Student: The target is a glycosyl hydrolase family 32 N-terminal domain-containing protein from the FCB group.

Target sequence: MLDTSPDSPGHVIKNGDEYLQFFSSTTRIPESQYVQRTLGIARTNDLDGSWSVDPTPMVPVEEQIENSSLYYEESINTWFLFTNHIGIEEGKEYTDAIWVYWSKDLNKWNPEHKAILLDGQNCKWSQKCIGLPSVLKTGRRLAIFYDGPGGNSTSHMKRNVGLAWLDLPLTIPTGN

Starting binder: MVEFEVFFDDEEELRKALEEKLEEFVEIMKNETGMSAEEVKRALKKIFGRYLRYFLRLLRRRR

Backbone model:
């Protein structure tokens, strides 16, 4: 069962007769200094009631993702889940990219249906540490807020917020 | 479009820096979109609330 200790609460999403929330989860191993990071799904029929937690994560824990922000693209009936990947370098963890997963069904996510949206190759001001995406629909574009310390830093002490744009409607690669 | 912040060493500086950044993005979003000031502020307060909680966690872990 997933550890429900939230690092960053997700948005509540109505899906038919229920509400869903994607949340960041960690699995603590008592004799280890490492945790596994993943996204879990919580559900309720009553926003003021109790939430039940799915017994398995959204995608395999090997994906090493945390934080979520979702957008529904009506033109192709597809959910896009923006998240950050967790890189590990010399035993230290840091958010190293914004990834996006897509699915027509909030209950079913294929880890092969993903793309890198932003990382050190295309972010000019923060080339190593990039994370915590939050998306907002604005007319003809999707605003994507994210954070980073700038440069090649992974510092916890210097942070800024950036803004990237995606033109709407969103599309997915043609492969069927 | 990106902006750099100065380093912050305590919670008060962090809250002030995020509040100033929020107001900056309110103006940007109003000018770049057709959203009302109320819609923009409401959305950005939620988004920046996430950043505040995350940055406070980082500040407490200081390295």
């Amino acid at each position: 069962m997933l550890d429900t200790s939230p690092d960053s609460p997700g948005h509540v999403i109505k899906n038919g007769d229920e509400y869903l929330q994607f949340f960041s989860s960690t699995t603590r191993i008592p004799e280890s200094q490492y945790v596994q990071r993943t996204l879990g799904i919580a559900r309720t029929n009553d926003l003021d009631g109790s939430w039940s937690v799915d017994p398995t994560p959204m995608v395999p824990v090997e994906e090493q993702i945390e934080n979520s922000s979702l957008y529904y693209e009506e033109s192709i009936n597809t959910w896009f889940l923006f998240t950050n990947h967790i890189g590990i370098e010399e035993g230290k963890e840091y958010t190293d990219a914004i990834w996006v997963y897509w699915s027509k069904d909030l209950n079913k996510w294929n880890p092969e249906h993903k793309a890198i949206l932003l990382d050190g190759q295309n972010c000019k001001w923060s080339q190593k540490c990039i994370g915590l995406p939050s998306v907002l629909k604005t007319g003809r574009r999707l605003a994507i807020f994210y954070d980073g310390p700038g440069g090649n830093s992974t510092s916890h002490m210097k942070r800024n917020v950036g803004l990237a744009w995606l033109d709407l409607p969103l599309t997915i690669p043609t492969g069927n | 479009m990106v902006e750099f912040e100065v380093f912050f060493d305590d919670e008060e500086e962090l809250r002030k820096a995020l509040e100033e950044k929020l107001e900056e993005f309110v103006e940007i979003m109003k000018n770049e979109t057709g959203m009302s000031a109320e819609e923009v502020k409401r959305a950005l307060k939620k988004i920046f609330g996430r950043y505040l909680r995350y940055f406070l966690r980082l500040l407490r872990r200081r390295r």

Tutor: Every structure and binding effect discussed here is a computed prediction rather than a measurement.

Student: What do the binder mutations K21F and M29L do?

Tutor: Predicted affinity decreases sharply. In helix 1, K21 hydrogen-bonds to target N160, while M29 rests against target A143, F145 and W165. Phenylalanine cannot make that bond, and branched leucine may fit less well, but the variant has no reliable pose to check.

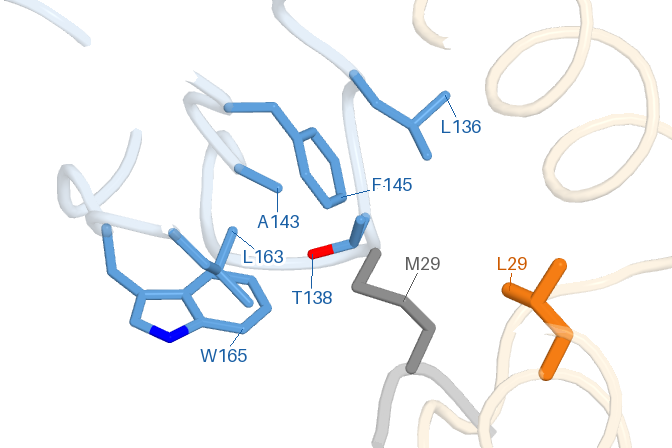
M29L overlaid on the earlier pose near target A143, F145 and W165, with the old side chain gray, the new orange and target residues blue. Throughout, dashed lines are the polar contacts of just the one model drawn; a bond that most other predictions lack is treated as absent in the text.

Student: And E20K with R62S?

Tutor: Predicted affinity increases, making this the incumbent. Position 20, in helix 1, makes no lasting target contact either way. At the end of helix 2, R62 lies against target M157, whereas serine hydrogen-bonds to target H156. That bond may help, though the mutations are not tested separately.

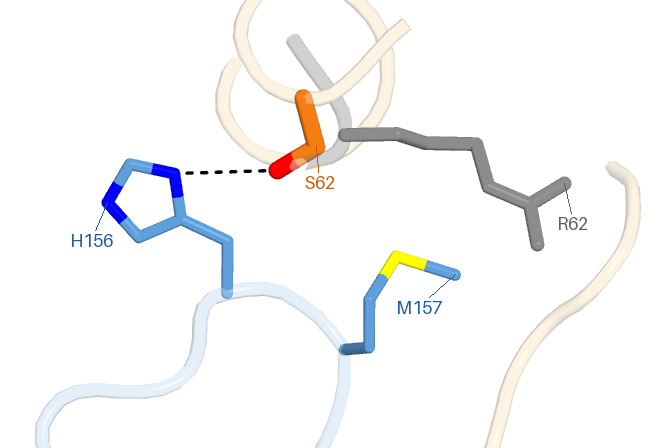
R62S beside target H156 and M157.

Student: How about L44M and F55D?

Tutor: They bring a large decrease in predicted affinity. Both are in helix 2. Methionine preserves the contact with target F145, but F55's ring, which covers target D147, R159 and V161, gives way to a negative charge near D147. The binder shifts, plausibly through repulsion and lost packing.

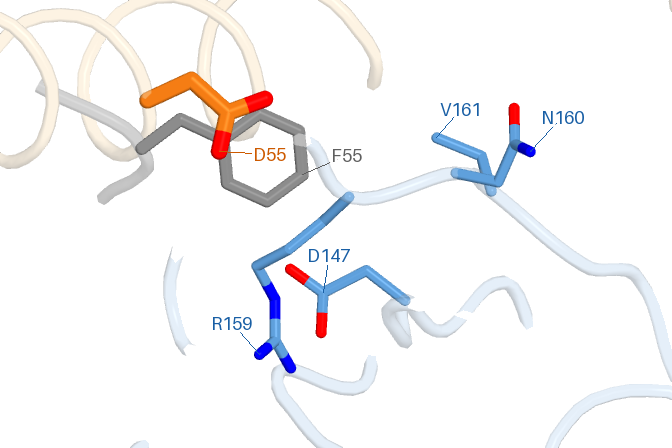
F55D among target D147, R159 and V161.

Student: What happens with E3I and Y54D?

Tutor: Predicted affinity decreases. In the N-terminal loop, isoleucine settles against target W125 and G162, improving on glutamate's faint contacts. In helix 2, however, aspartate only grazes target L132, where tyrosine packs. That loss may outweigh the gain.

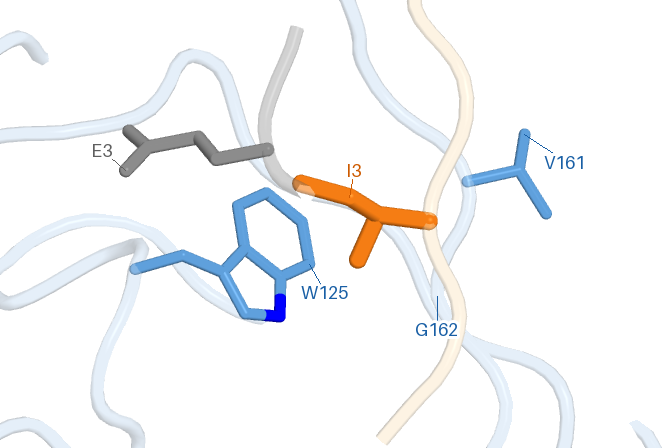
E3I near target W125 and G162, with the old binder overlaid on the new pose.

Student: M35Y and K45I?

Tutor: Predicted affinity decreases steeply, and no dependable pose emerges. M35, between the helices, touches target T138; K45, in helix 2, meets target M1 and shares a backbone hydrogen bond with target D3. Bulkier or branched replacements might disturb these fits, but the cause is unresolved.

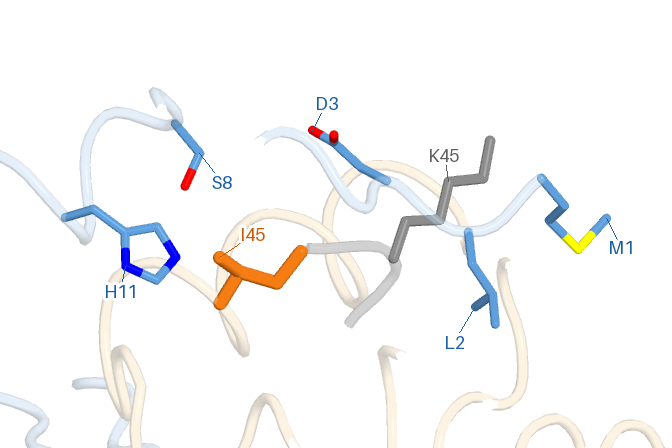
K45I overlaid on the earlier pose near target M1 and D3.

Student: What about L44W and L59K?

Tutor: The decrease in predicted affinity is large, again without a trustworthy pose. These helix 2 leucines contact target F145 and M157, respectively. Tryptophan may be too big, and lysine brings charge to a nonpolar contact.

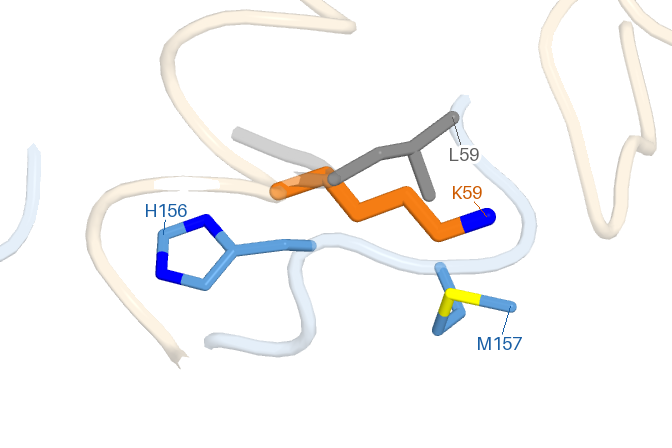
L59K near target H156 and M157.

Student: Suppose we take E3H and F8A?

Tutor: Predicted affinity decreases. In the N-terminal loop, histidine gains packing against target W125, but alanine gives up F8's contact with target R159, as does binder L58. Losing the ring probably costs more than new backbone bonds along the loop repay.

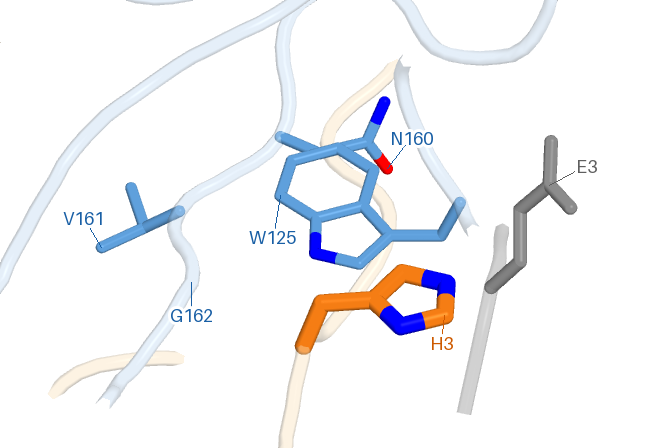
E3H near target W125, with the old binder overlaid on the new pose.

Student: And F25Y with Y54K?

Tutor: This pair increases predicted affinity and becomes the incumbent. In helix 1, Y25 keeps the ring's contacts with target F145, V161, G162 and L163, adding a hydrogen bond to V161's backbone. K54 still packs against target L132 and forms a salt bridge with target D147. Either addition could account for the gain.

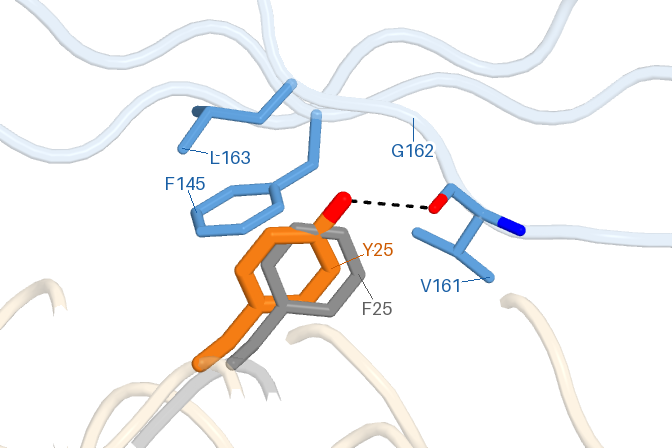
F25Y against target F145, V161, G162 and L163.

Student: What do E3H and E5P do together?

Tutor: Predicted affinity increases, so both are carried forward. H3 lies against target W125 and G162, while position 5 trades a salt bridge with target K158 for packing on target P149. Proline may also stiffen the loop. Histidine's presence here suggests that F8A drove the earlier decrease.

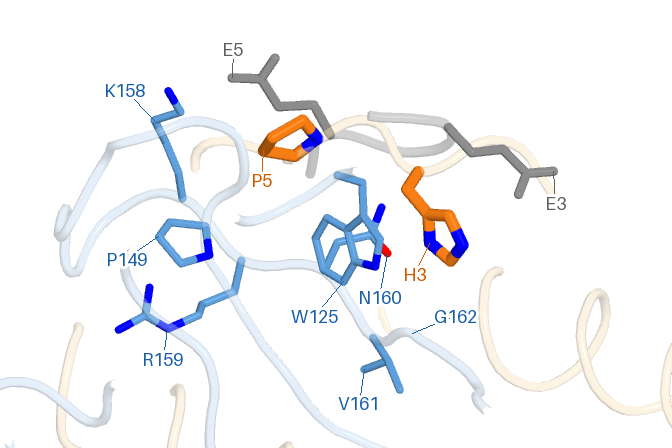
E3H and E5P near target W125, P149, K158 and G162.

Student: How do M1G and Y51F fare?

Tutor: Predicted affinity is essentially unchanged, and the incumbent stays. Binder position 1 has no steady contact either way. In helix 2, F51 retains the packing on target L132, F145, Y146, D147 and V161 but loses tyrosine's hydrogen bonds to S134 and nearby target backbone. The ring seems to matter more than the hydroxyl.

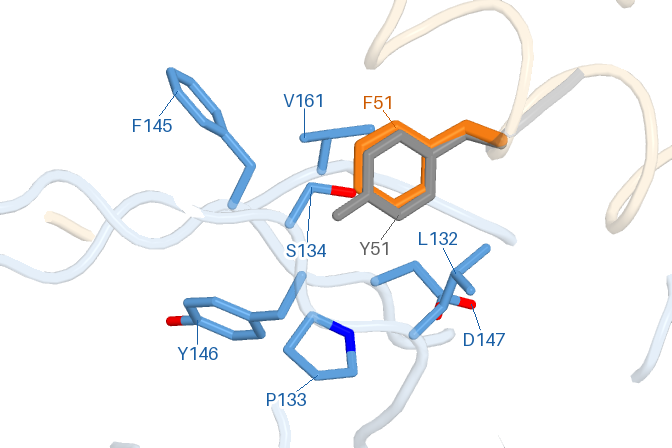
Y51F among target L132, S134, F145, Y146, D147 and V161.

Student: H3A and F7E?

Tutor: Predicted affinity holds about level, so neither is kept. Alanine merely brushes target W125, and glutamate retains F7's contact with target K158 but not M157. These loop side chains appear replaceable, hinting that P5 matters more than H3.

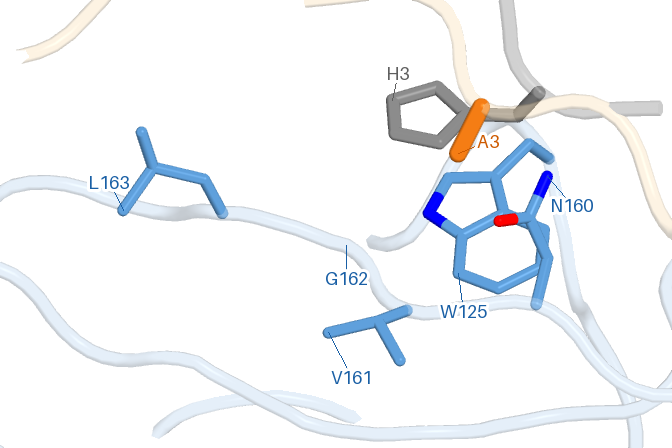
H3A near target W125 and G162.

Student: What about M1G with A43E?

Tutor: Predicted affinity decreases. Glycine again makes no lasting contact. E43, in helix 2, touches target L136 as alanine does, but puts a charge against that hydrophobic side chain. Since M1G appears tolerated earlier, A43E is the likelier cause.

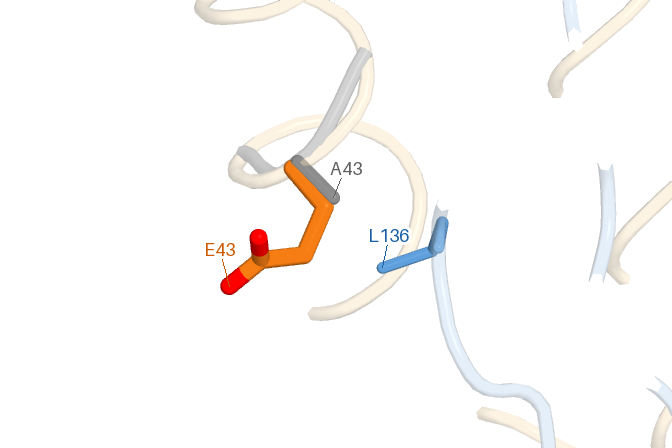
A43E beside target L136.

Student: And Y51F with F55M?

Tutor: There is a large decrease in predicted affinity. F51 again packs without the hydrogen bonds, while M55 keeps only target R159, losing D147 and V161. Given the earlier Y51F result, the missing ring at 55 is the main suspect, although the losses could compound.

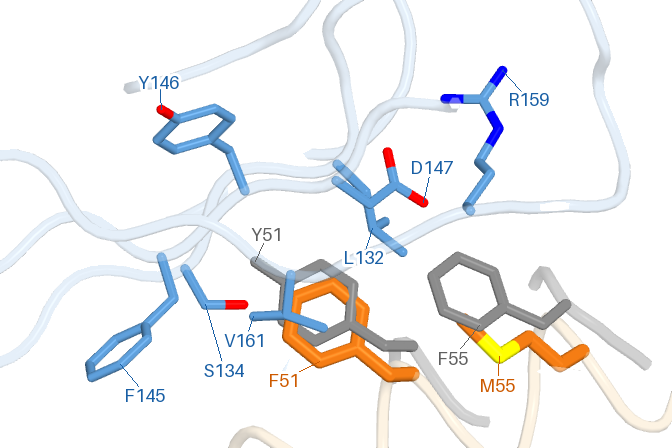
Y51F and F55M near target F145, D147, R159 and V161.

Student: R50Q and K54P?

Tutor: Predicted affinity decreases greatly, leaving no credible pose. In helix 2, R50 hydrogen-bonds to target S134 and the backbone of S68 and P133, which shorter glutamine may not reach. Proline removes the charge that pairs with target D147 and probably distorts the helix.

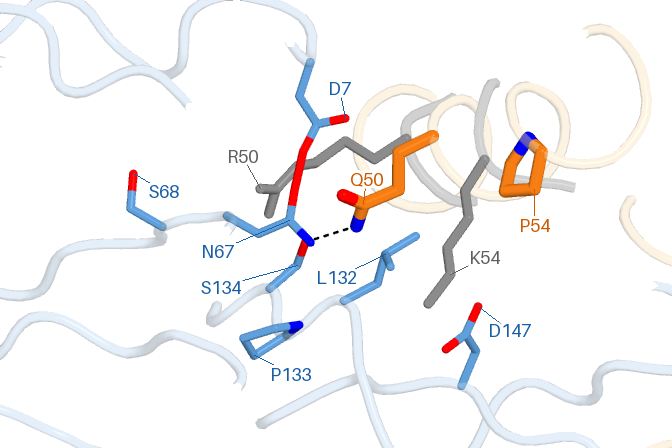
R50Q and K54P near target S68, P133, S134 and D147.

Student: What happens with Y51W and R57F?

Tutor: Predicted affinity decreases sharply, and the pose is uncertain. R57, in helix 2, has no steady target contact in the incumbent, whereas Y51 is closely surrounded. Tryptophan may overcrowd that site, though R57F could contribute.

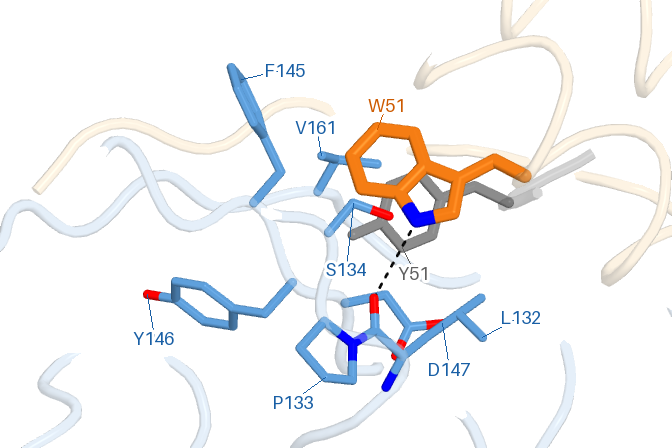
Y51W among target L132, F145, Y146, D147 and V161.

Student: And Y51L with S62N?

Tutor: The result is a large decrease in predicted affinity. Leucine reaches target L132 and V161 but loses F145, Y146, D147 and the hydrogen bonds. N62 only skims target H156, whereas the incumbent's serine rests on target M157. An underfilled site at 51 is a plausible explanation.

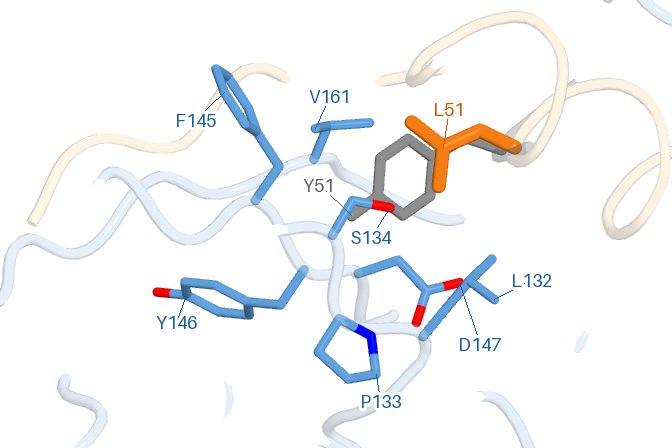
Y51L among target L132, F145, Y146, D147 and V161.

Student: Which design is best overall?

Tutor: The incumbent, carrying E3H, E5P, E20K, F25Y, Y54K and R62S. Its predicted affinity is far above the starting binder's, and its interface is modelled with confidence.

Final binder: MVHFPVFFDDEEELRKALEKKLEEYVEIMKNETGMSAEEVKRALKKIFGRYLRKFLRLLRRSR

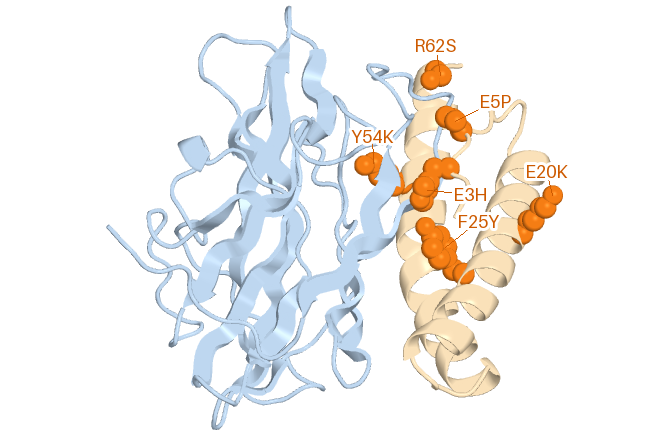
The final complex, with the target pale blue, the binder pale orange and side chains that differ from the start as orange spheres.

Student: So what does this target want from a binder?

Tutor: The predictions favor six-membered aromatic rings at binder positions 25, 51 and 55, covering the target surface around F145, D147 and V161. Tyrosine suits 25, tyrosine or phenylalanine 51, and phenylalanine 55. Beside them, they favor R50 for hydrogen bonding and K54 opposite target D147.

The best design also keeps nonpolar contacts at 29, 35, 43, 44 and 59, and lays its N-terminal loop along target residues 157 to 162 with P5 and F8. Positions 1, 3 and 7 look more forgiving.

Since mutations come in pairs, individual blame is inferred, but the predictions argue against acids at 43, 54 and 55, proline within helix 2, tryptophan at 44 or 51, and removing the rings at 8, 51 or 55.